# Fitting a minibinder to the strands of a cupin domain

A tyrosine, with a broad ring available for packing, stood among the strand residues of this binding site, in the company of valines, aspartates and a histidine. It belonged to the target, a cupin type-2 domain-containing protein from Pseudomonadota.

Target sequence: MNTPREVLKAADIAAMEPDHSVHPLNENAVRLKRSLGDATGLTQLGFHLMTLMPGHESTEYHRHLYAEECVYVLSGTGEAIVGGQTHAIGPGDFMGFPRGGAAHTMLNTGALPLVYLVAGDRPEHDVCDYPKLGKRLYKAGADKVFVDLGTAPA

Starting minibinder, 65 residues: DEDDEEHTYRVLVIDLDTGNVHTVRYDKPMSRKKKRKLRRVLERIEEVFPVRFIVEEADERRRRR

Backbone model:
């Protein structure tokens, strides 16, 4: 049984096979993820190197009531939709999403991969709103319930 | 077995902070065993968040089919 290494060199990260995933609520949210936090043994903080191919979204438009997230763009370009407003994003841009704040997602509108870091805390309990879908997720540890809220707010 | 008999259920969701009420309908029948499992999950959610779930057997309504 080996202790996770605290230091990942760039070559080690490049050699990681990314996890391919599609968001369960958004078939266009196709993500390539290298979890740097998991690879180094973090449990309370998520930290991932993400890649979105052209035309793909980062997630379903959502907000967390208890978790916080942030994004730092490394390369490529695209759009962030935050609180119903569209913002162009590119290398060096930063977005912070405090708990209970505006709903958000990103779309790779460019011709190259959109590469970014995403980080967030991992509260055991959380509520996630999906305004476009009119859904809310209640999560208590491993227990989850989706609730239909009706017409989604903007 | 009576636990295997299936019923249609709905779940009323009351947000205790806002007073808003929402309905989650289960269109597929479920056994009483599955309903009890659902109730236990909902109880754990209620322990953590200001929300109440009321699980009801769905009323017979007008049917056009």
């Amino acid at each position: 049984m080996n202790t996770p290494r605290e230091v990942l060199k760039a070559a080690d990260i490049a050699a990681m096979e990314p996890d391919h995933s599609v968001h369960p609520l958004n078939e266009n949210a196709v993500r390539l993820k290298r979890s740097l936090g998991d690879a180094t043994g973090l449990t309370q903080l998520g930290f991932h190197l993400m890649t979105l191919m052209p035309g793909h979204e980062s997630t379903e438009y959502h907000r967390h009531l208890y978790a916080e997230e942030c994004v730092y763009v490394l390369s490529g370009t695209g759009e962030a939709i935050v609180g119903g407003q569209t913002h162009a994003i590119g290398p060096g841009d930063f977005m912070g999403f405090p708990r209970g704040g505006a709903a958000h997602t990103m779309l790779n509108t460019g011709a190259l991969p959109l590469v970014y870091l995403v980080a967030g805390d991992r509260p055991e309990h959380d509520v996630c709103d999906y305004p476009k879908l009119g859904k809310r997720l209640y999560k208590a540890g491993a227990d989850k319930v989706f609730v239909d809220l009706g017409t989604a707010p903007a | 077995d009576e636990d295997d008999e299936e019923h249609t259920y709905r779940v009323l969701v009351i947000d205790l902070d806002t007073g808003n009420v929402h309905t989650v309908r289960y269109d597929k029948p479920m056994s009483r065993k599955k309903k009890r499992k659902l109730r236990r999950v909902l109880e754990r959610i209620e322990e953590v968040f200001p929300v109440r779930f009321i699980v009801e057997e769905a009323d017979e309504r007008r049917r056009r089919r």

The tyrosine, target Y138, initially met binder residues I45, F49 and V51. Elsewhere, the binder's helix reached target H125, D143 and V145, and its strands lay against target V145, V147 and L149.

All structures and changes in binding described here were computed, and none was measured in a laboratory. Each candidate was made from the best design so far, the incumbent, and compared with it. Substitutions were carried forward only when a candidate became the incumbent.

## 1. E56R

Binder E56, on the third strand, had no lasting contact with the target. Reversing its charge left the ranking essentially unchanged, and the starting design stayed. The arginine found no partner either, which probably explains the indifference.

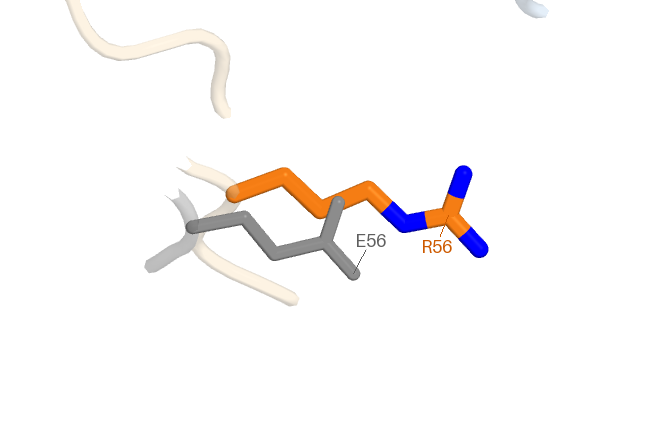
E56R, with no target residue near enough to draw; close-ups show old side chains in gray, new ones in orange and target residues in blue. Each close-up shows one of several predicted models, with close polar atoms joined by dashes; a bond that most other predictions lack is treated as absent in the text.

## 2. L12Y and R25F

Aromatic rings replaced binder L12 and R25, on the first and second strands, neither of which engaged the target. The modelled interface improved greatly, and this candidate became the incumbent.

The new rings made no steady target contact, but binder T23 gained a backbone-to-backbone hydrogen bond with target D148. Binder H22 also reached target V147, and binder I45 reached target K144. Binder D15 lost its salt bridge to target R136, and binder V24 its packing against target V147. The benefit may have come from a resettling of the second strand, though neither substitution can be credited alone.

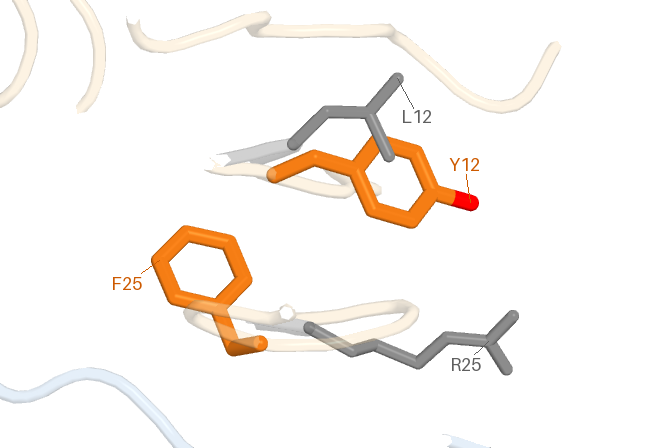
L12Y and R25F, with no target residue close enough to show.

## 3. Y26L, V41T and F49I

In the binder, second-strand Y26 had no regular partner, while helical V41 rested on target D143. Binder F49, in the loop after the helix, sat in a pocket formed by target Y66, H125, D126, V127, Y138 and K139. With all three replaced, the candidate ranked lower.

T41 still touched D143, but I49 kept only H125 and V127. Despite some new contacts elsewhere, the backbone bond to target D148 also disappeared. Poorer filling of the pocket is a plausible cause, although the substitutions were not separated.

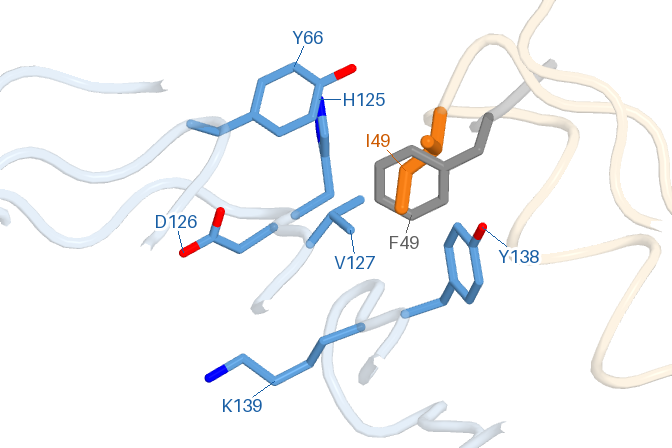
F49I among target Y66, H125, D126, V127, Y138 and K139.

## 4. F49M

Here the only change was methionine for the binder's pocket-filling F49. It was predicted to destabilize the complex severely. No reliable bound arrangement emerged, so new contacts could not be assigned; a flexible chain presumably made a poor replacement for a flat, rigid ring.

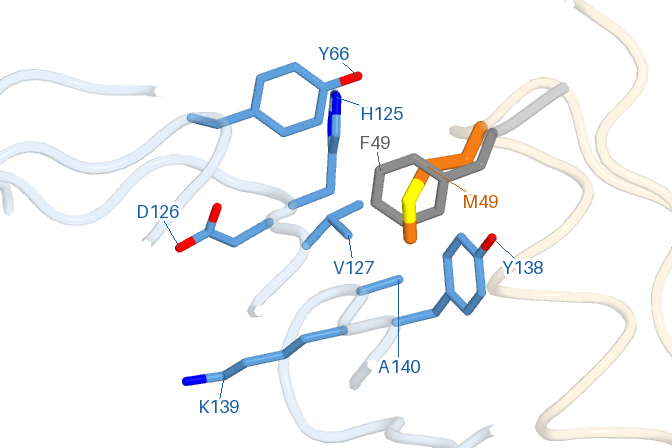
F49M with nearby target residues, including Y66, H125 and Y138.

## 5. Y26S

Binder Y26, which lacked a steady target contact, was cut back to serine. The candidate ranked higher and took over as incumbent. The serine was equally unengaged and the other contacts were unchanged, so they do not explain the gain.

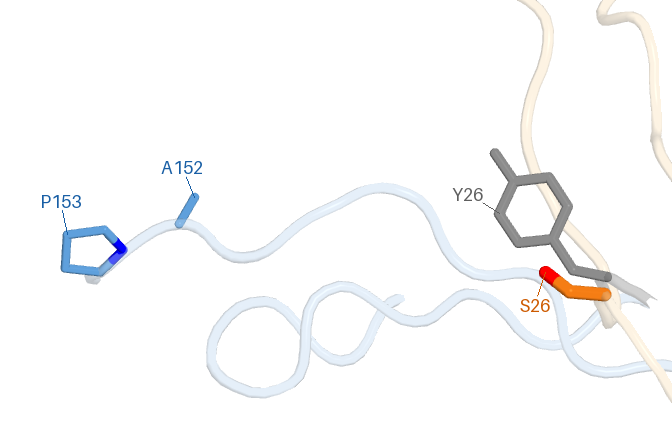
Y26S near target A152 and P153.

## 6. V24I, F49W and F53K

These substitutions altered binder V24, which grazed the target strand from V145 to D148, binder F49 in the pocket, and binder F53, which lay against target V145 from the third strand. The modelled interface deteriorated sharply.

The binder could no longer be placed with confidence. Tryptophan may have been too large for the pocket, or lysine too polar beside a valine, but no single cause was isolated.

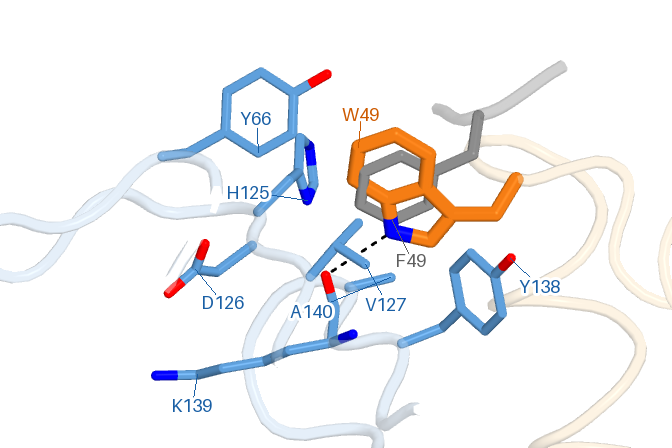
F49W with target residues including Y66, H125, V127 and Y138.

## 7. F49L

Leucine, hydrophobic but without a ring, took the place of binder F49 in the pocket. The substitution was expected to reduce affinity.

L49 retained target Y66, H125, V127 and Y138 but missed D126 and K139, and binder I45 slipped off Y138. Gains elsewhere, including the restored salt bridge from binder D15 to target R136, did not compensate. Hydrophobicity alone was apparently insufficient without the ring's shape and reach.

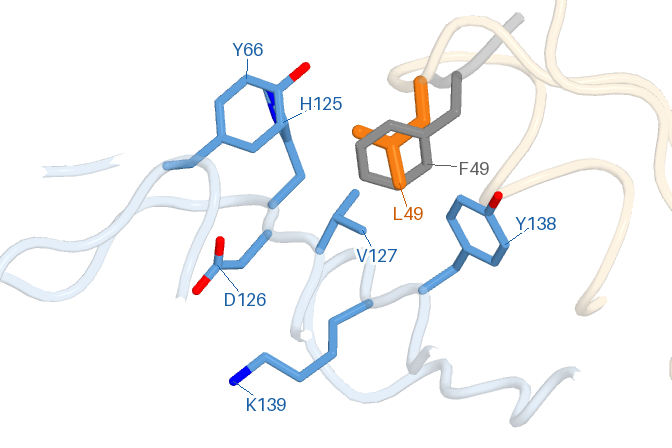
F49L beside target Y66, H125, D126, V127, Y138 and K139.

## 8. V13S, K37R and V41S

Binder V13, on the first strand, touched target V147. On the binder's helix, K37 had no steady partner and V41 leaned on target D143. The triple substitution proved superior by the score and became the incumbent.

S13 stayed against V147 and R37 remained free, while S41 added a hydrogen bond to D143. A hydroxyl suits a carboxylate better than a methyl group does, making this bond a likely contributor, though the comparison could not apportion the gain.

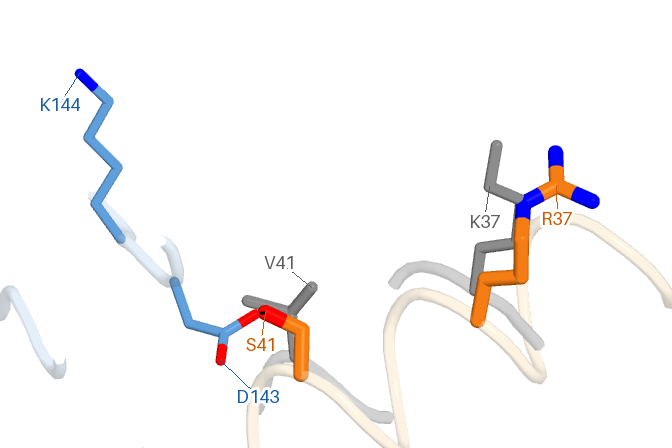
V41S and K37R, shown with target D143 and K144.

## 9. L42I and F49M

Binder L42, a helix residue resting on target V145, became isoleucine, and methionine again replaced the binder's ring in the pocket. This pair ranked below the incumbent.

I42 only brushed V145, and M49 reached target Y66, H125 and Y138 but not the rest of the pocket. Binder S13 also parted from target V147. Looser packing at either substituted position could account for the decline.

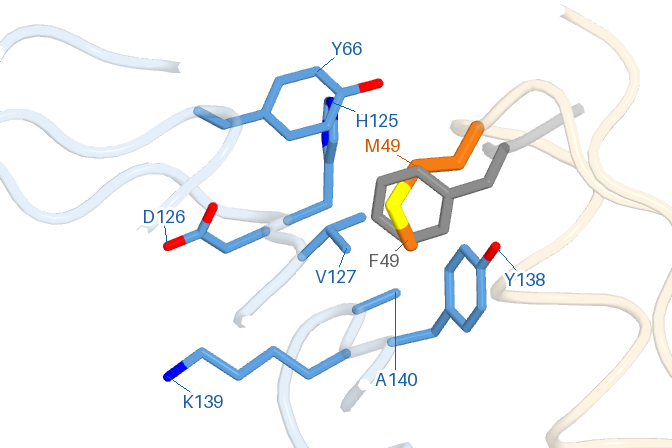
F49M amid target residues including Y66, H125, Y138 and K139.

## 10. I45Q and F49Y

Binder I45 projected from the helix onto target Y138, D143, K144 and V145. It became glutamine, while binder F49 in the pocket acquired a hydroxyl. Together they were expected to reduce affinity greatly.

Yet Y49 kept all its pocket neighbours and formed hydrogen bonds to the backbone of target D126 and K139. Q45 touched target Y138, A140 and V145 and bonded to the backbone of D143. Burying polar groups means stripping away their water, and the new bonds may not have repaid that cost.

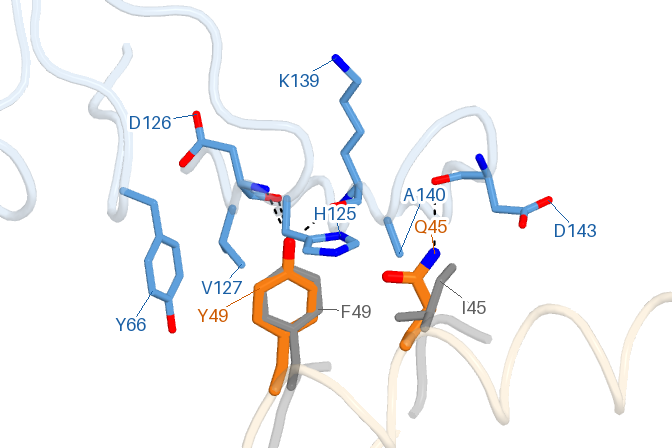
F49Y and I45Q with target residues including D126, K139 and D143.

## 11. S41T

Binder S41, hydrogen-bonded to target D143, gained a methyl group by becoming threonine. The result was inferior by the score. T41 still touched D143 but lost the bond, perhaps because its branched side chain could not aim the hydroxyl suitably from the helix. This isolated change supported a role for the serine's bond.

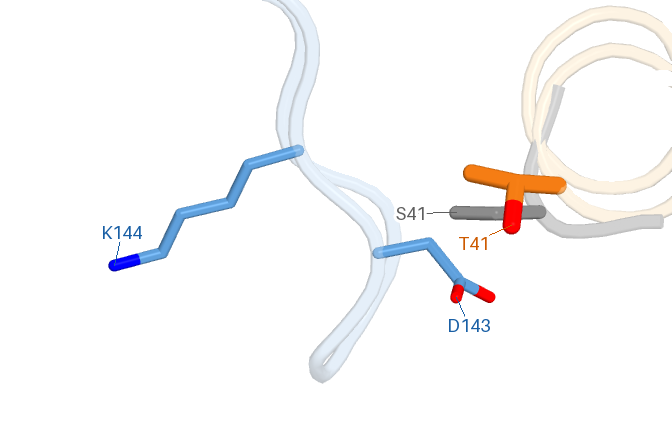
S41T next to target D143 and K144.

## 12. F53I

Isoleucine replaced binder F53, the third-strand ring lying on target V145. The modelled interface deteriorated. I53 scarcely reached V145, and binder S13 lost touch with target V147. Although isoleucine generally suits strands, it seemed too short to span this gap.

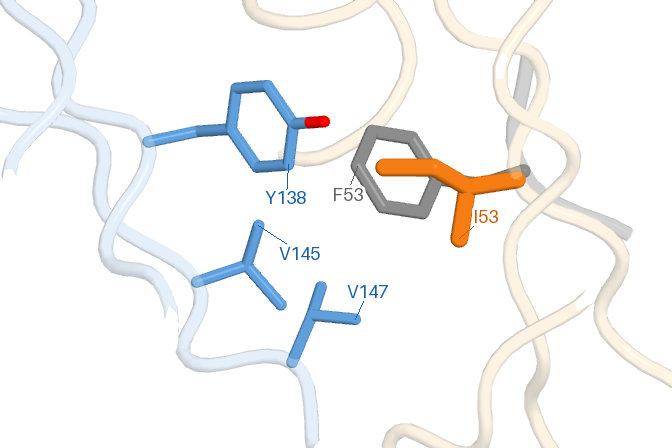
F53I facing target Y138, V145 and V147.

## 13. T23S

Binder T23, whose backbone bonded to that of target D148, was changed to serine. The candidate ranked about level with the incumbent and was not adopted. The bond persisted, as might be expected of an interaction that did not use the side chain.

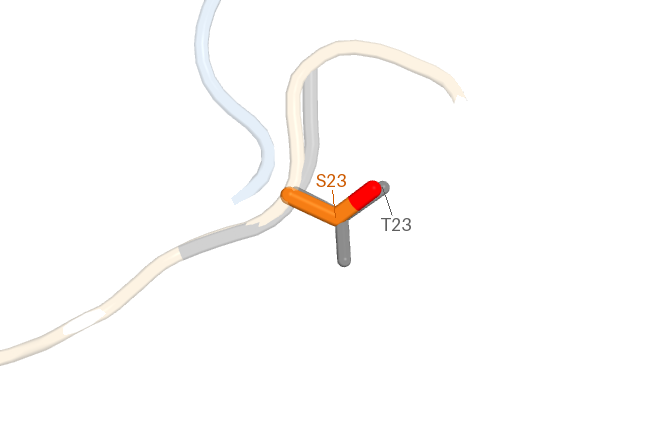
T23S, with no target residue within drawing distance.

## 14. R44Y and I45F

On the binder's helix, R44 formed a salt bridge with target D143, and I45 lay on target Y138 and the stretch from D143 to V145. Making both aromatic was predicted to destabilize the complex markedly.

Y44 turned to target H125 and A140, abandoning the salt bridge. F45 spread over more of the target, but binder L42 and S13 lost target V145 and V147, respectively. The missing charge, a bulky ring propping the surfaces apart, or both may have been responsible.

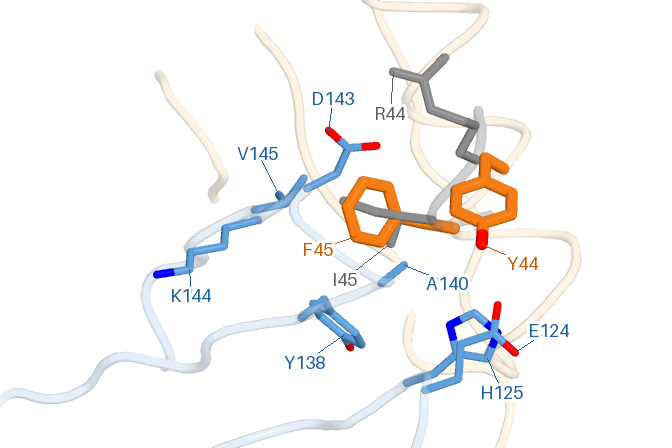
I45F and R44Y with target residues including H125, Y138, A140 and D143.

## 15. R39E

Binder R39 lay on the helix without a persistent target contact. Exchanging it for glutamate made no appreciable difference to predicted affinity, and the incumbent stood. E39 also went unpartnered, suggesting that charge mattered little here.

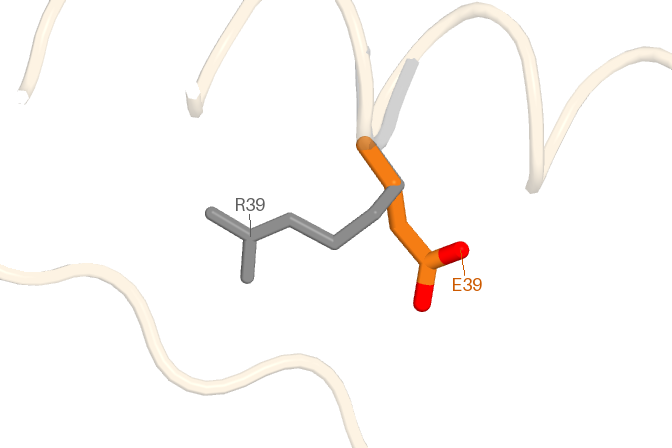
R39E, with no target residue near enough to appear.

## 16. L16E, S41V and A58L

Binder loop residues L16 and A58, neither in steady contact with the target, were changed along with binder S41, the hydrogen-bond partner of target D143. The candidate ranked lower.

Both loop positions stayed unengaged. V41 touched D143 without bonding to it, binder I45 lost D143, and binder S13 lost target V147. Loss of the hydrogen bond would agree with candidate 11, though the loop substitutions may have contributed.

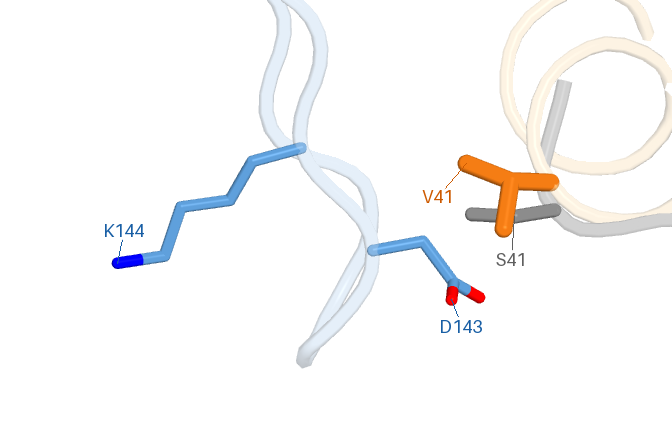
S41V alongside target D143 and K144.

## 17. R44F, I45L and F49N

This candidate replaced binder R44, salt-bridged to target D143, binder I45, lying across target Y138 and V145, and binder F49 in the pocket. It was far inferior by the score.

F44 touched only target A140. L45 exchanged target D143 and K144 for K139 and A140, and N49 retained only target Y138. Losing the salt bridge while largely vacating the pocket probably explains the fall, with each substitution's share unresolved.

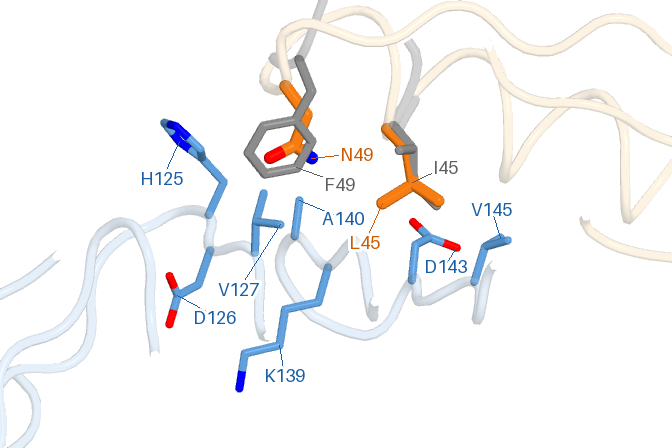
F49N and I45L with target residues including H125, K139, A140 and V145.

## The final design and the target's preferences

Candidate 8 was the best overall. It carried L12Y, V13S, R25F, Y26S, K37R and V41S, ranked far above the start, and had a confidently predicted interface.

Final sequence: DEDDEEHTYRVYSIDLDTGNVHTVFSDKPMSRKKKRRLRRSLERIEEVFPVRFIVEEADERRRRR

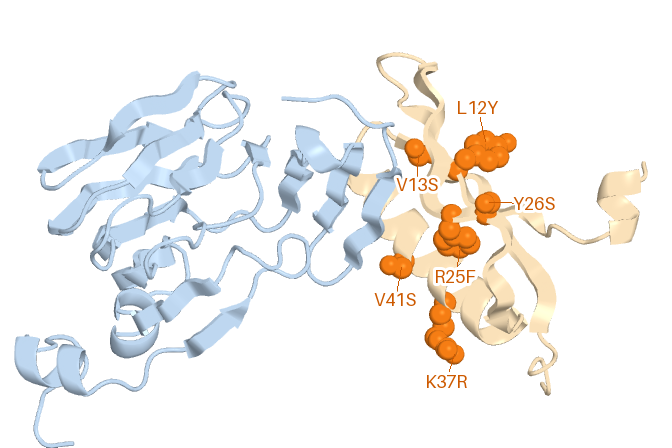
The final complex, with the target in pale blue, the binder in pale orange and side chains that differ from the start as orange spheres.

The predictions favored phenylalanine at binder position 49, in the pocket lined by target Y66, H125, V127 and Y138. Leucine and methionine each ranked lower on their own, as did every combination that replaced this residue. Around target V145, they favored hydrophobic side chains of matching shape: the binder's F53 and, on evidence from combined substitutions only, its L42 and I45.

Target D143 was best served by polar partners, a small hydrogen-bonding serine at binder position 41 and probably a salt-bridging arginine at 44. On the binder's second strand, H22 covered target V147 and L149, while either threonine or serine at 23 supported the backbone bond to target D148. The binder's Y12 and F25 as a pair, and its S26, were favored without steady target contacts, so positions outside the interface also deserved attention.

The changes to avoid, by these predictions, were shortening the side chains that reached the pocket or target V145, branching at binder position 41, and probably adding bulk or polarity at 45 and 49. Extra contacts and hydrogen bonds did not by themselves raise predicted affinity.